Mutating a nanobody against a fungal RanBP2-type domain

The target was a RanBP2-type domain-containing protein from an unclassified Monosporascus fungus, possibly just one domain of it. The site combined strands, bearing histidine, glutamine and several small residues, with loops rich in charged side chains.

Target sequence: MAEEPIRNATKHWACMGPVGDSRCQAGNDIADVRCRKCQKERGEGDEALANDAYGHKIGTFKTRDTVEYDYTAAGNQVNGGPQANGT

Starting nanobody sequence: QVQLVETGGGLVQPGGSLKLSCAASGSTSNILLMGWYRQAPGKQRELVATMYSDGGTTSEDSVKGRFTISRDNAKNTVYLQMNSLKPEDTAVYYCNAYRGGYDPEPYWGQGTQVTVSS

Backbone model:
């Protein structure tokens, strides 16, 4: 479980910070370090999202600028969508 | 559960326009992103445009200036206005929606065919 710098495949992030009794859950461009909804700085527990052929969560932030990527699920997580394959 | 239905695809001549619609139903209050993707024959599916929950948008460089994502005031339907269409834009266009940590995979629509041909 090694954290690493943000990869180019990470295009967005989901803010998972608290807002009242729930989570913010706002989507944000990877270039923006503050959530557009709640203004929290990106950090531990926020979700790294790919908006490429898979369009899904690919990791979890450990700091503002580092991510623990989930390599075990790449390419085989299809939730009823069309197959996204590299051919 | 979120259900997505795309409409508006069809056959159009080069230089023409189409407006695609993606109607979302079900548990739509938890959607973080909605996006338009396209897949041409023999190619990977690629992102075209994104709508954030606060109404902000982005478009990919290949379609910037020609395609615009928008939504209605109720936030249940997103649109893709496609102008100045080229044969290279021929693809199946898919809408998706991502709900964050509840569902690690996005929801996808069935797709709508866009064909740009003389």
């Amino acid at each position: 479980m090694a954290e690493e710098p943000i990869r180019n495949a990470t295009k967005h992030w989901a803010c998972m910070g608290p807002v009242g009794d729930s989570r913010c859950q706002a989507g944000n461009d990877i270039a923006d370090v503050r959530c557009r909804k709640c203004q929290k700085e990106r950090g531990e527990g926020d979700e790294a999202l790919a908006n490429d052929a898979y369009g899904h969560k690919i990791g979890t932030f450990k700091t503002r600028d580092t991510v623990e990527y989930d390599y075990t699920a790449a390419g085989n997580q299809v939730n009823g969508g069309p197959q996204a394959n590299g051919t | 559960q979120v259900q997505l239905v795309e409409t508006g695809g069809g056959l159009v001549q080069p230089g023409g326009s189409l407006k695609l619609s993606c109607a979302a139903s079900g548990s739509t209050s938890n959607i973080l992103l909605m996006g338009w993707y396209r897949q041409a024959p023999g190619k990977q599916r690629e992102l075209v445009a994104t709508m954030y929950s606060d109404g902000g948008t982005t478009s990919e460089d290949s379609v910037k200036g020609r395609f615009t994502i928008s939504r209605d005031n109720a936030k249940n339907t997103v649109y893709l206005q496609m102008n100045s269409l080229k044969p290279e834009d021929t693809a199946v266009y898919y809408c998706n929606a991502y709900r964050g940590g509840y569902d690690p995979e996005p929801y996808w629509g069935q797709g709508t065919q866009v064909t740009v041909s003389s």

All structures and outcomes here were predicted by computer, and none was measured. Residues are numbered sequentially along each chain, not by an antibody scheme. Every mutation was in the nanobody's binding loops, CDR1 to CDR3, and each mutant was built on and compared with the baseline, the best design so far. The starting nanobody had no reliable pose on the target, so its residues had no assignable contacts.

The first mutant had phenylalanine in place of Tyr52, in CDR2. The modelled interface was essentially unchanged. The pose remained uncertain without the hydroxyl, and the tyrosine was kept.

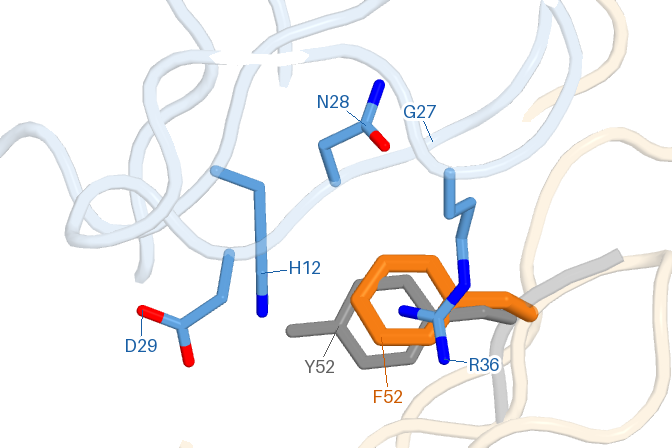
Phenylalanine in place of Tyr52 near target His12, Gly27 and Asn28, with the old side chain gray, the new one orange and target residues blue. In every panel, a dashed line is a polar contact in that particular model; a bond that most other predictions lack is treated as absent in the text.

Next came methionine in place of Ser53 and valine in place of Thr58, exchanging two CDR2 hydroxyls for nonpolar groups. The modelled interface deteriorated, with no settled pose to show why.

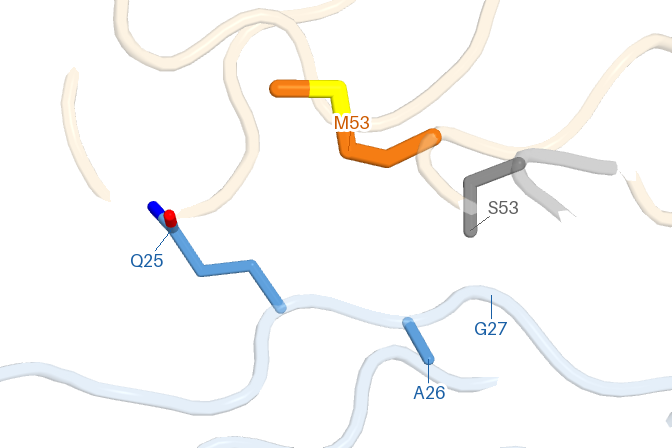
Methionine in place of Ser53, with target Gln25, Ala26 and Gly27.

Another mutant combined tyrosine in place of Leu32 in CDR1, asparagine in place of Tyr52, and histidine in place of Tyr102 in CDR3. Together they made the modelled interface deteriorate, and the pose stayed unresolved.

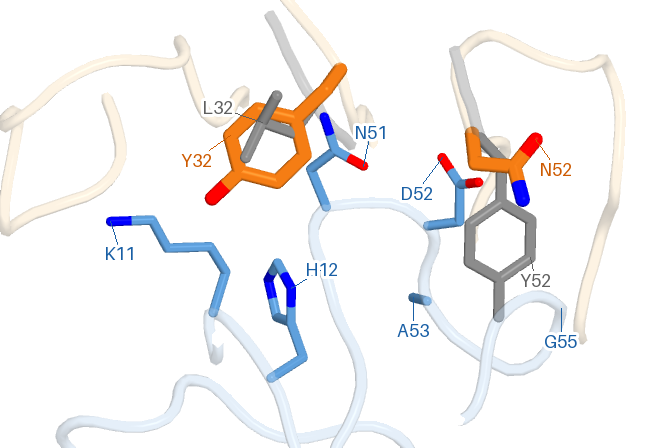
Asparagine in place of Tyr52 and tyrosine in place of Leu32, with target Lys11, His12 and Asn51.

Leucine in place of Tyr102 was then tried alone. The modelled interface deteriorated. No contacts could be assigned, but the result suggested that hydrophobic bulk was no substitute for tyrosine's ring or hydroxyl.

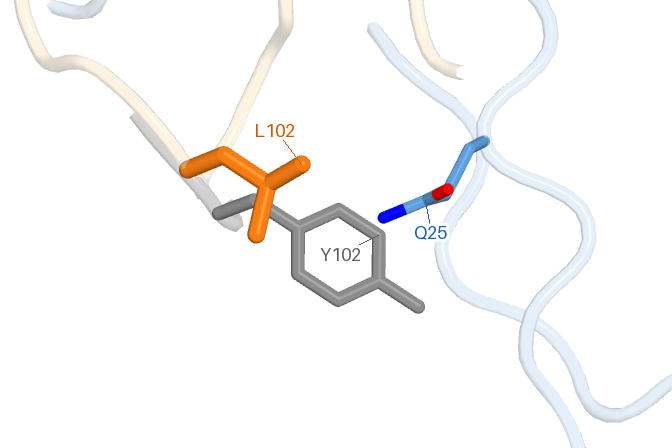
Leucine in place of Tyr102, with target Gln25.

Glutamate in place of both Leu32 and Tyr52, with leucine in place of Asp54, redistributed charge across CDR1 and CDR2. This mutant's modelled interface deteriorated, and the lack of a dependable pose left the cause open.

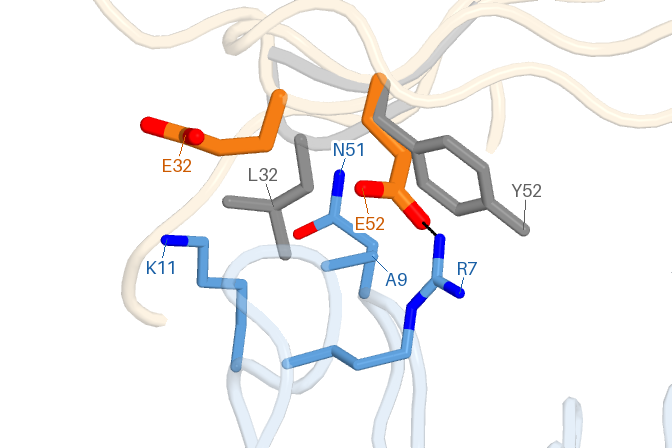
Glutamate in place of Tyr52 and Leu32, with target Arg7, Lys11 and Asn51.

Valine in place of Leu32, histidine in place of Asp54 and tyrosine in place of Glu105 changed all three loops and removed two acidic groups. The modelled interface deteriorated, again without interpretable contacts.

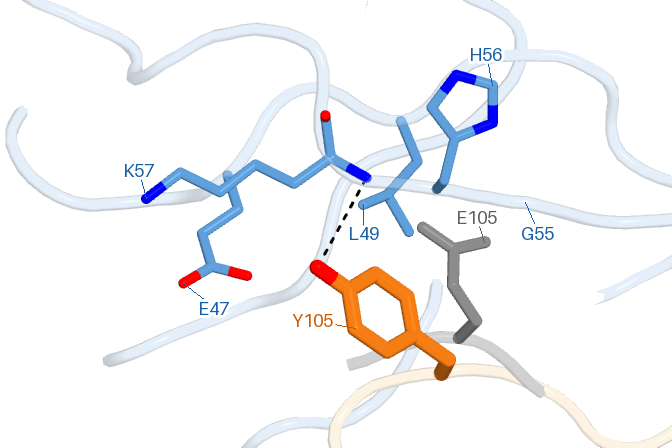
Tyrosine in place of Glu105, with target Glu47, His56 and Lys57.

Tryptophan in place of Gly56 put the largest side chain at a CDR2 position that had none. The modelled interface improved. A credible pose emerged, with the indole lying against target His12, Gly27, Asn28, Asp29 and Arg36. A broad, rigid ring can cover exposed backbone and stack with histidine or arginine, which probably anchored the loop. This mutant became the baseline.

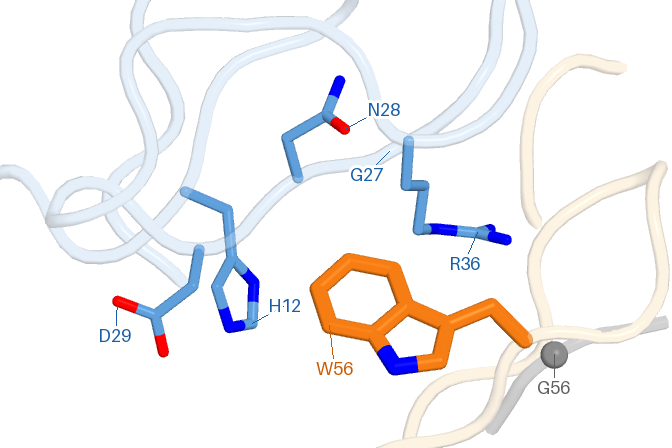
Tryptophan in place of Gly56, with target His12, Gly27, Asn28, Asp29 and Arg36.

Alanine in place of Pro106 altered a CDR3 residue that only grazed target Gly55 and Ala73. The modelled interface held about level. The alanine brushed target Gln77, and the nanobody's Asp54 gained contact with target Lys37. Position 106 seemed peripheral, and the baseline stood.

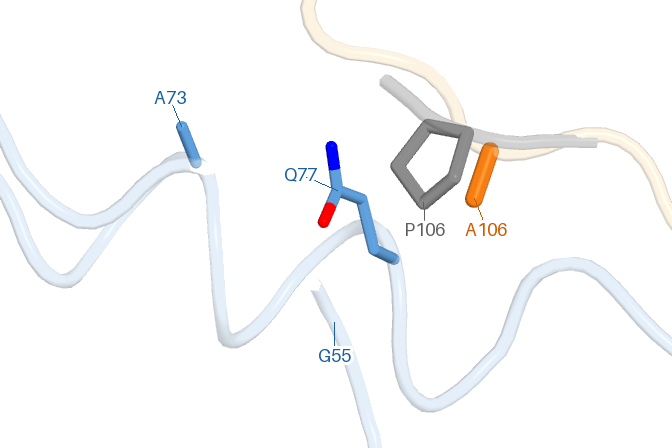
Alanine in place of Pro106, with target Gly55, Ala73 and Gln77.

A CDR3 mutant carried glycine in place of Asn96, tryptophan in place of Tyr98 and glutamate in place of Tyr102. Asn96 had hydrogen-bonded to target His56, while Tyr98 had bonded to target Glu47 and rested on target His56 and Lys57. Tyr102 had no steady partner. The modelled interface deteriorated and the pose became uncertain. Losing the hydrogen-bonding groups of Asn96 and Tyr98 was a plausible cause, though no mutation was isolated.

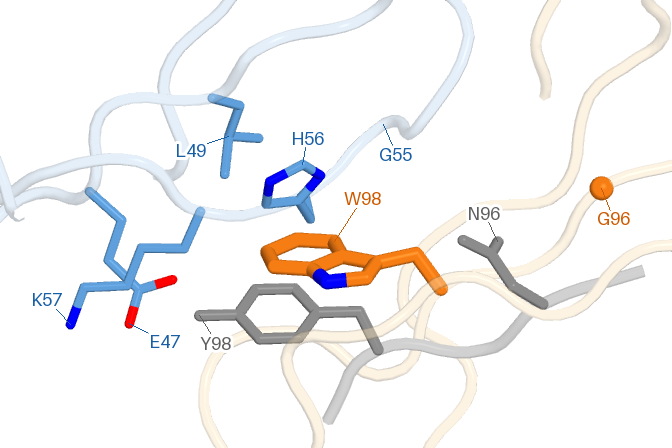
Tryptophan in place of Tyr98 and glycine in place of Asn96, with target Glu47, His56 and Lys57.

Arginine in place of Gly100 added a long, positive side chain where CDR3 lightly touched target Gln25 and Glu47. The modelled interface deteriorated, leaving no reliable pose. Despite the nearby acid, the loop may have needed glycine's small size or backbone freedom.

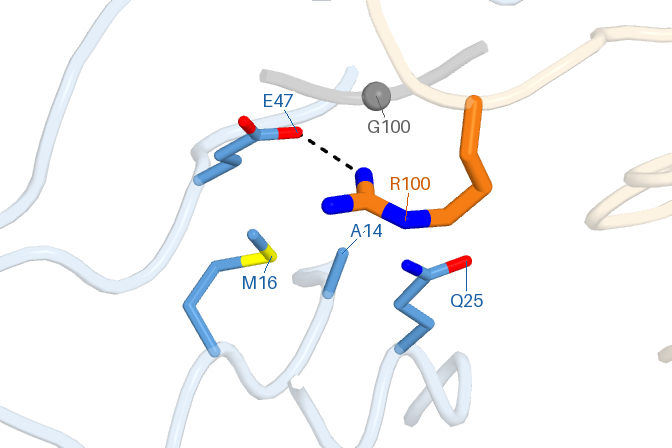
Arginine in place of Gly100, with target Met16, Gln25 and Glu47.

The next mutant had asparagine in place of Tyr52, alanine in place of Tyr102 and valine in place of Glu105. Tyr52 had hydrogen-bonded to target His12 and lain against target Gly27 and Leu49. Glu105 had met target Ala73 and bonded to target Asn76, while Tyr102 lacked a stable contact. The modelled interface deteriorated and the pose was lost. Asparagine probably could not fill the space of the Tyr52 ring, although the other mutations may have contributed.

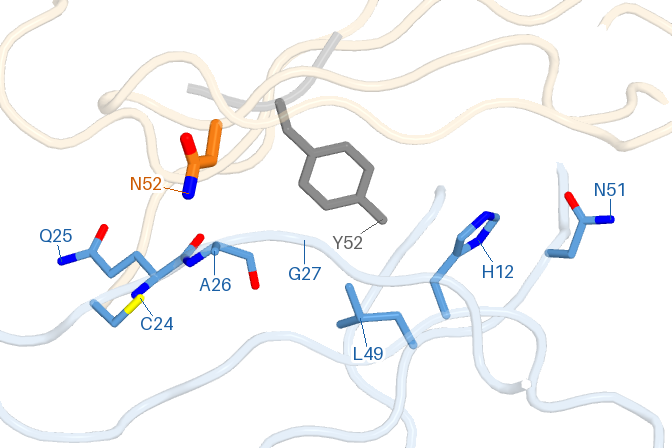
Asparagine in place of Tyr52, with target His12, Gly27 and Leu49.

Isoleucine in place of Thr50 and valine in place of Thr58, both in CDR2, were combined with alanine in place of Pro106. Thr50 had skimmed target Asn51 and His56, Thr58 had rested on target His12, and Pro106 had grazed target Gly55 and Ala73. The modelled interface improved greatly. Ile50 packed against target Asn51, Val58 stayed on target His12, and Ala106 just reached target His56. Since the alanine alone had made little difference, the gain probably came from one or both threonine replacements, which kept the branched shape without a hydroxyl that is costly to bury. All three mutations entered the baseline.

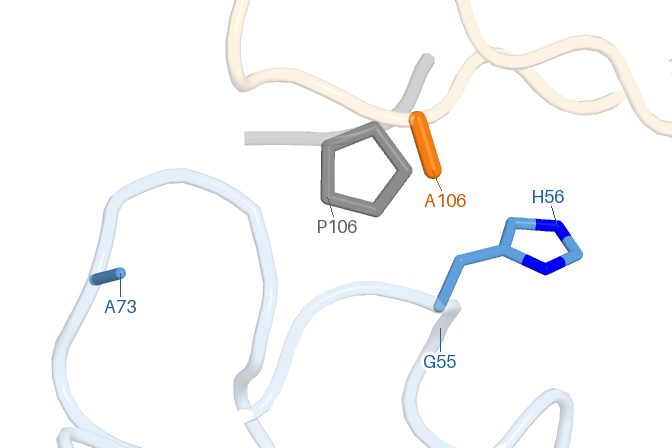
Alanine in place of Pro106, with target Gly55, His56 and Ala73.

Threonine in place of Ile50, glycine in place of Trp56 and threonine in place of Val58 restored the original CDR2. The outgoing residues had covered target Asn51, His12 and the patch formed by Gly27 to Asp29 and Arg36. The modelled interface deteriorated sharply, and the pose shifted. Thr50 now bonded to target His12, while Gly56 and Thr58 only skimmed target Arg36 and Asp29, respectively. The nanobody's Leu33 and Tyr52 found new partners, but Tyr52 left target Leu49, and Asn96 and Tyr98 lost their hydrogen bonds. The CDR2 packing had apparently held CDR3 in position too.

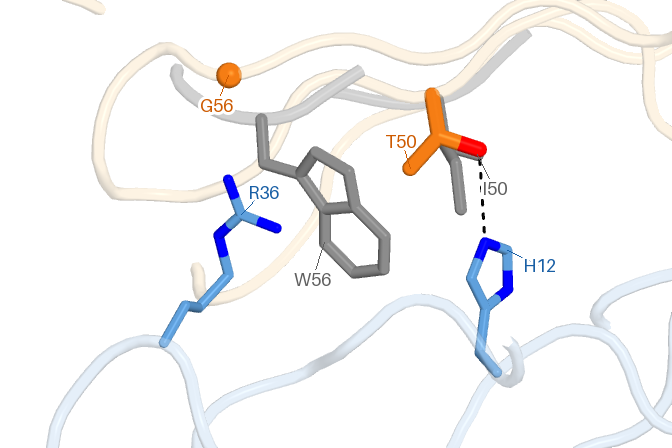
Glycine in place of Trp56 and threonine in place of Ile50, with target His12 and Arg36.

Then came tryptophan in place of Asp54, glutamine in place of Arg99 and phenylalanine in place of Pro104. Asp54 had formed a salt bridge with target Arg36, Arg99 had made a backbone hydrogen bond to target Gln25, and Pro104 had brushed target Ala74. A large deterioration of the modelled interface followed, with no trustworthy pose. The added rings may have crowded the site, but the mutations' effects could not be separated.

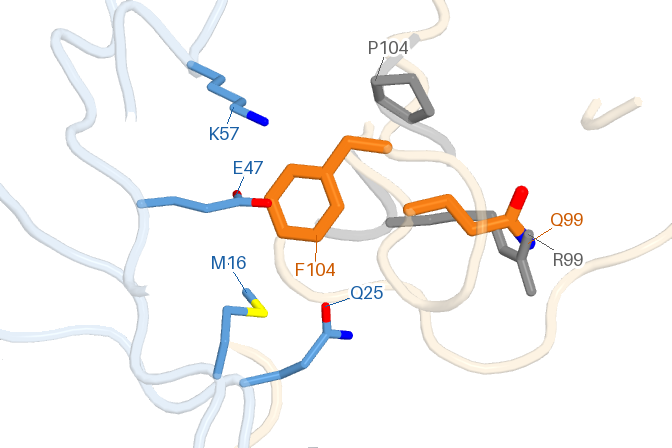
Phenylalanine in place of Pro104 and glutamine in place of Arg99, with target Met16, Gln25, Glu47 and Lys57.

Asparagine in place of Asp54 was paired with histidine in place of Gly101. The aspartate had held the salt bridge to target Arg36, and the glycine's backbone had bonded to target Gln25 and Glu47. The modelled interface improved. Asn54 sat against target Ala26 and bonded to the backbone of target Gly27. His101 kept the backbone bond to target Gln25, lay against target Met16 and Arg23, and hydrogen-bonded to that arginine. The nanobody's Leu32 also reached target Ala14, and its Ser53 bonded to the backbone of target Gln25. These contacts seemed to outweigh the lost salt bridge, and both mutations joined the baseline.

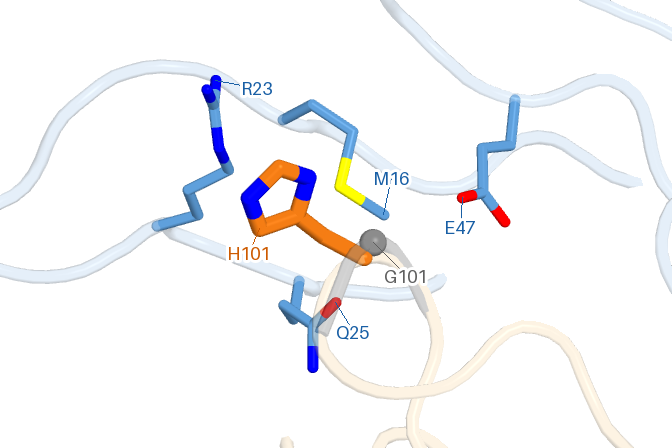
Histidine in place of Gly101, with target Met16, Arg23, Gln25 and Glu47.

Glutamine in place of Ile50 changed only the side chain resting on target Asn51. The modelled interface deteriorated severely and the pose became unreliable. Although its partner was polar, this position appeared to prefer nonpolar packing, consistent with the earlier threonine results.

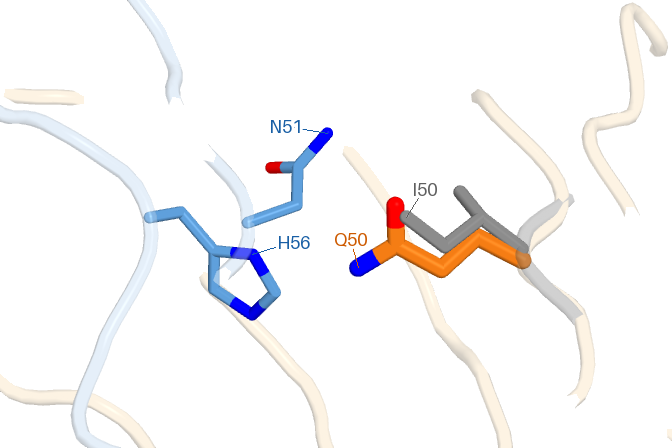
Glutamine in place of Ile50, with target Asn51 and His56.

Another mutant had isoleucine in place of Tyr98 and histidine in place of Tyr102. Tyr98 had bonded to target Glu47 and leaned on target His56. In this baseline, Tyr102 had bonded to the backbone of target Arg23 and lain against target Gln25. The modelled interface deteriorated greatly, and no clear pose remained. Isoleucine cannot hydrogen-bond through its side chain and histidine has a shorter reach than tyrosine, so either could have been responsible.

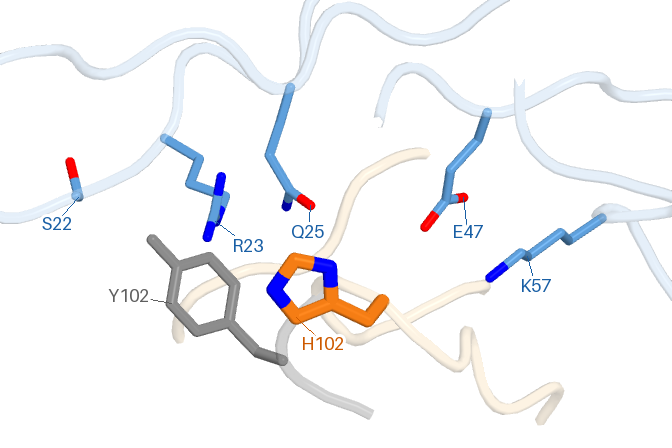
Histidine in place of Tyr102, with target Arg23, Gln25 and Glu47.

Tyrosine in place of Asn54 and serine in place of Tyr102 moved aromatic bulk from CDR3 to CDR2. Asn54 had engaged target Ala26 and Gly27, and Tyr102 target Arg23 and Gln25. The modelled interface deteriorated steeply and lost its defined pose. Tyrosine may have been too large at 54, or serine too short at 102.

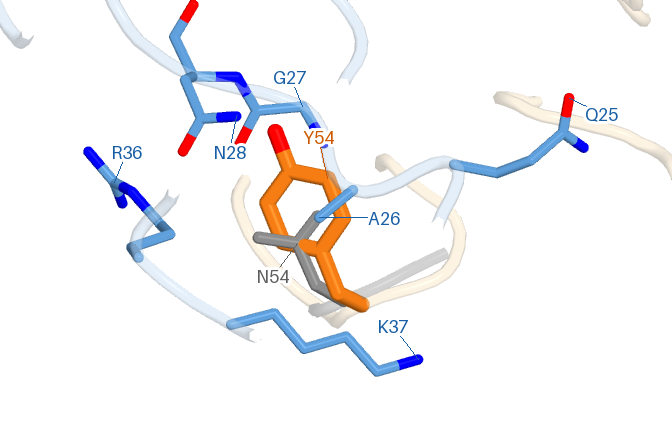
Tyrosine in place of Asn54, with target Ala26, Gly27 and Arg36.

The best design overall carried Ile50, Asn54, Trp56, Val58, His101 and Ala106. Its modelled interface was confidently predicted and greatly improved over the start.

Final nanobody sequence: QVQLVETGGGLVQPGGSLKLSCAASGSTSNILLMGWYRQAPGKQRELVAIMYSNGWTVSEDSVKGRFTISRDNAKNTVYLQMNSLKPEDTAVYYCNAYRGHYDPEAYWGQGTQVTVSS

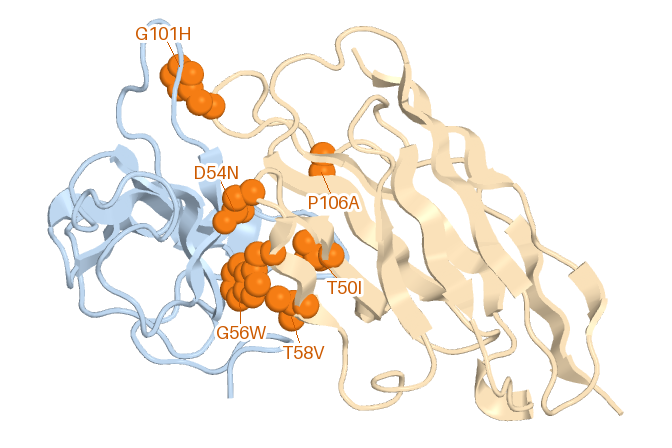
The final complex, with the target pale blue, the nanobody pale orange and the side chains that differ from the start as orange spheres.

For this target, the predictions favor a large aromatic at nanobody position 56, spread over target His12, Gly27 to Asp29 and Arg36. Around it they favor branched nonpolar residues at 50 and 58, against target Asn51 and His12, and a tyrosine at 52 that both packs and hydrogen-bonds. The target's stretch from Arg23 to Gly27 suits hydrogen-bonding partners: Ser53, a compact Asn54, His101 and Tyr102, though Asn54 and His101 were only tested together. The nanobody's Asn96 and Tyr98 hold target His56 and Glu47, while framework Tyr37 and Arg45 bond to the target backbone between Asn51 and Ala53.

The predictions argue against glutamine at 50, arginine at 100 and undoing the CDR2 packing. They also discourage replacing Tyr98 or Tyr102, or enlarging residue 54, although that evidence came mostly from combined mutations.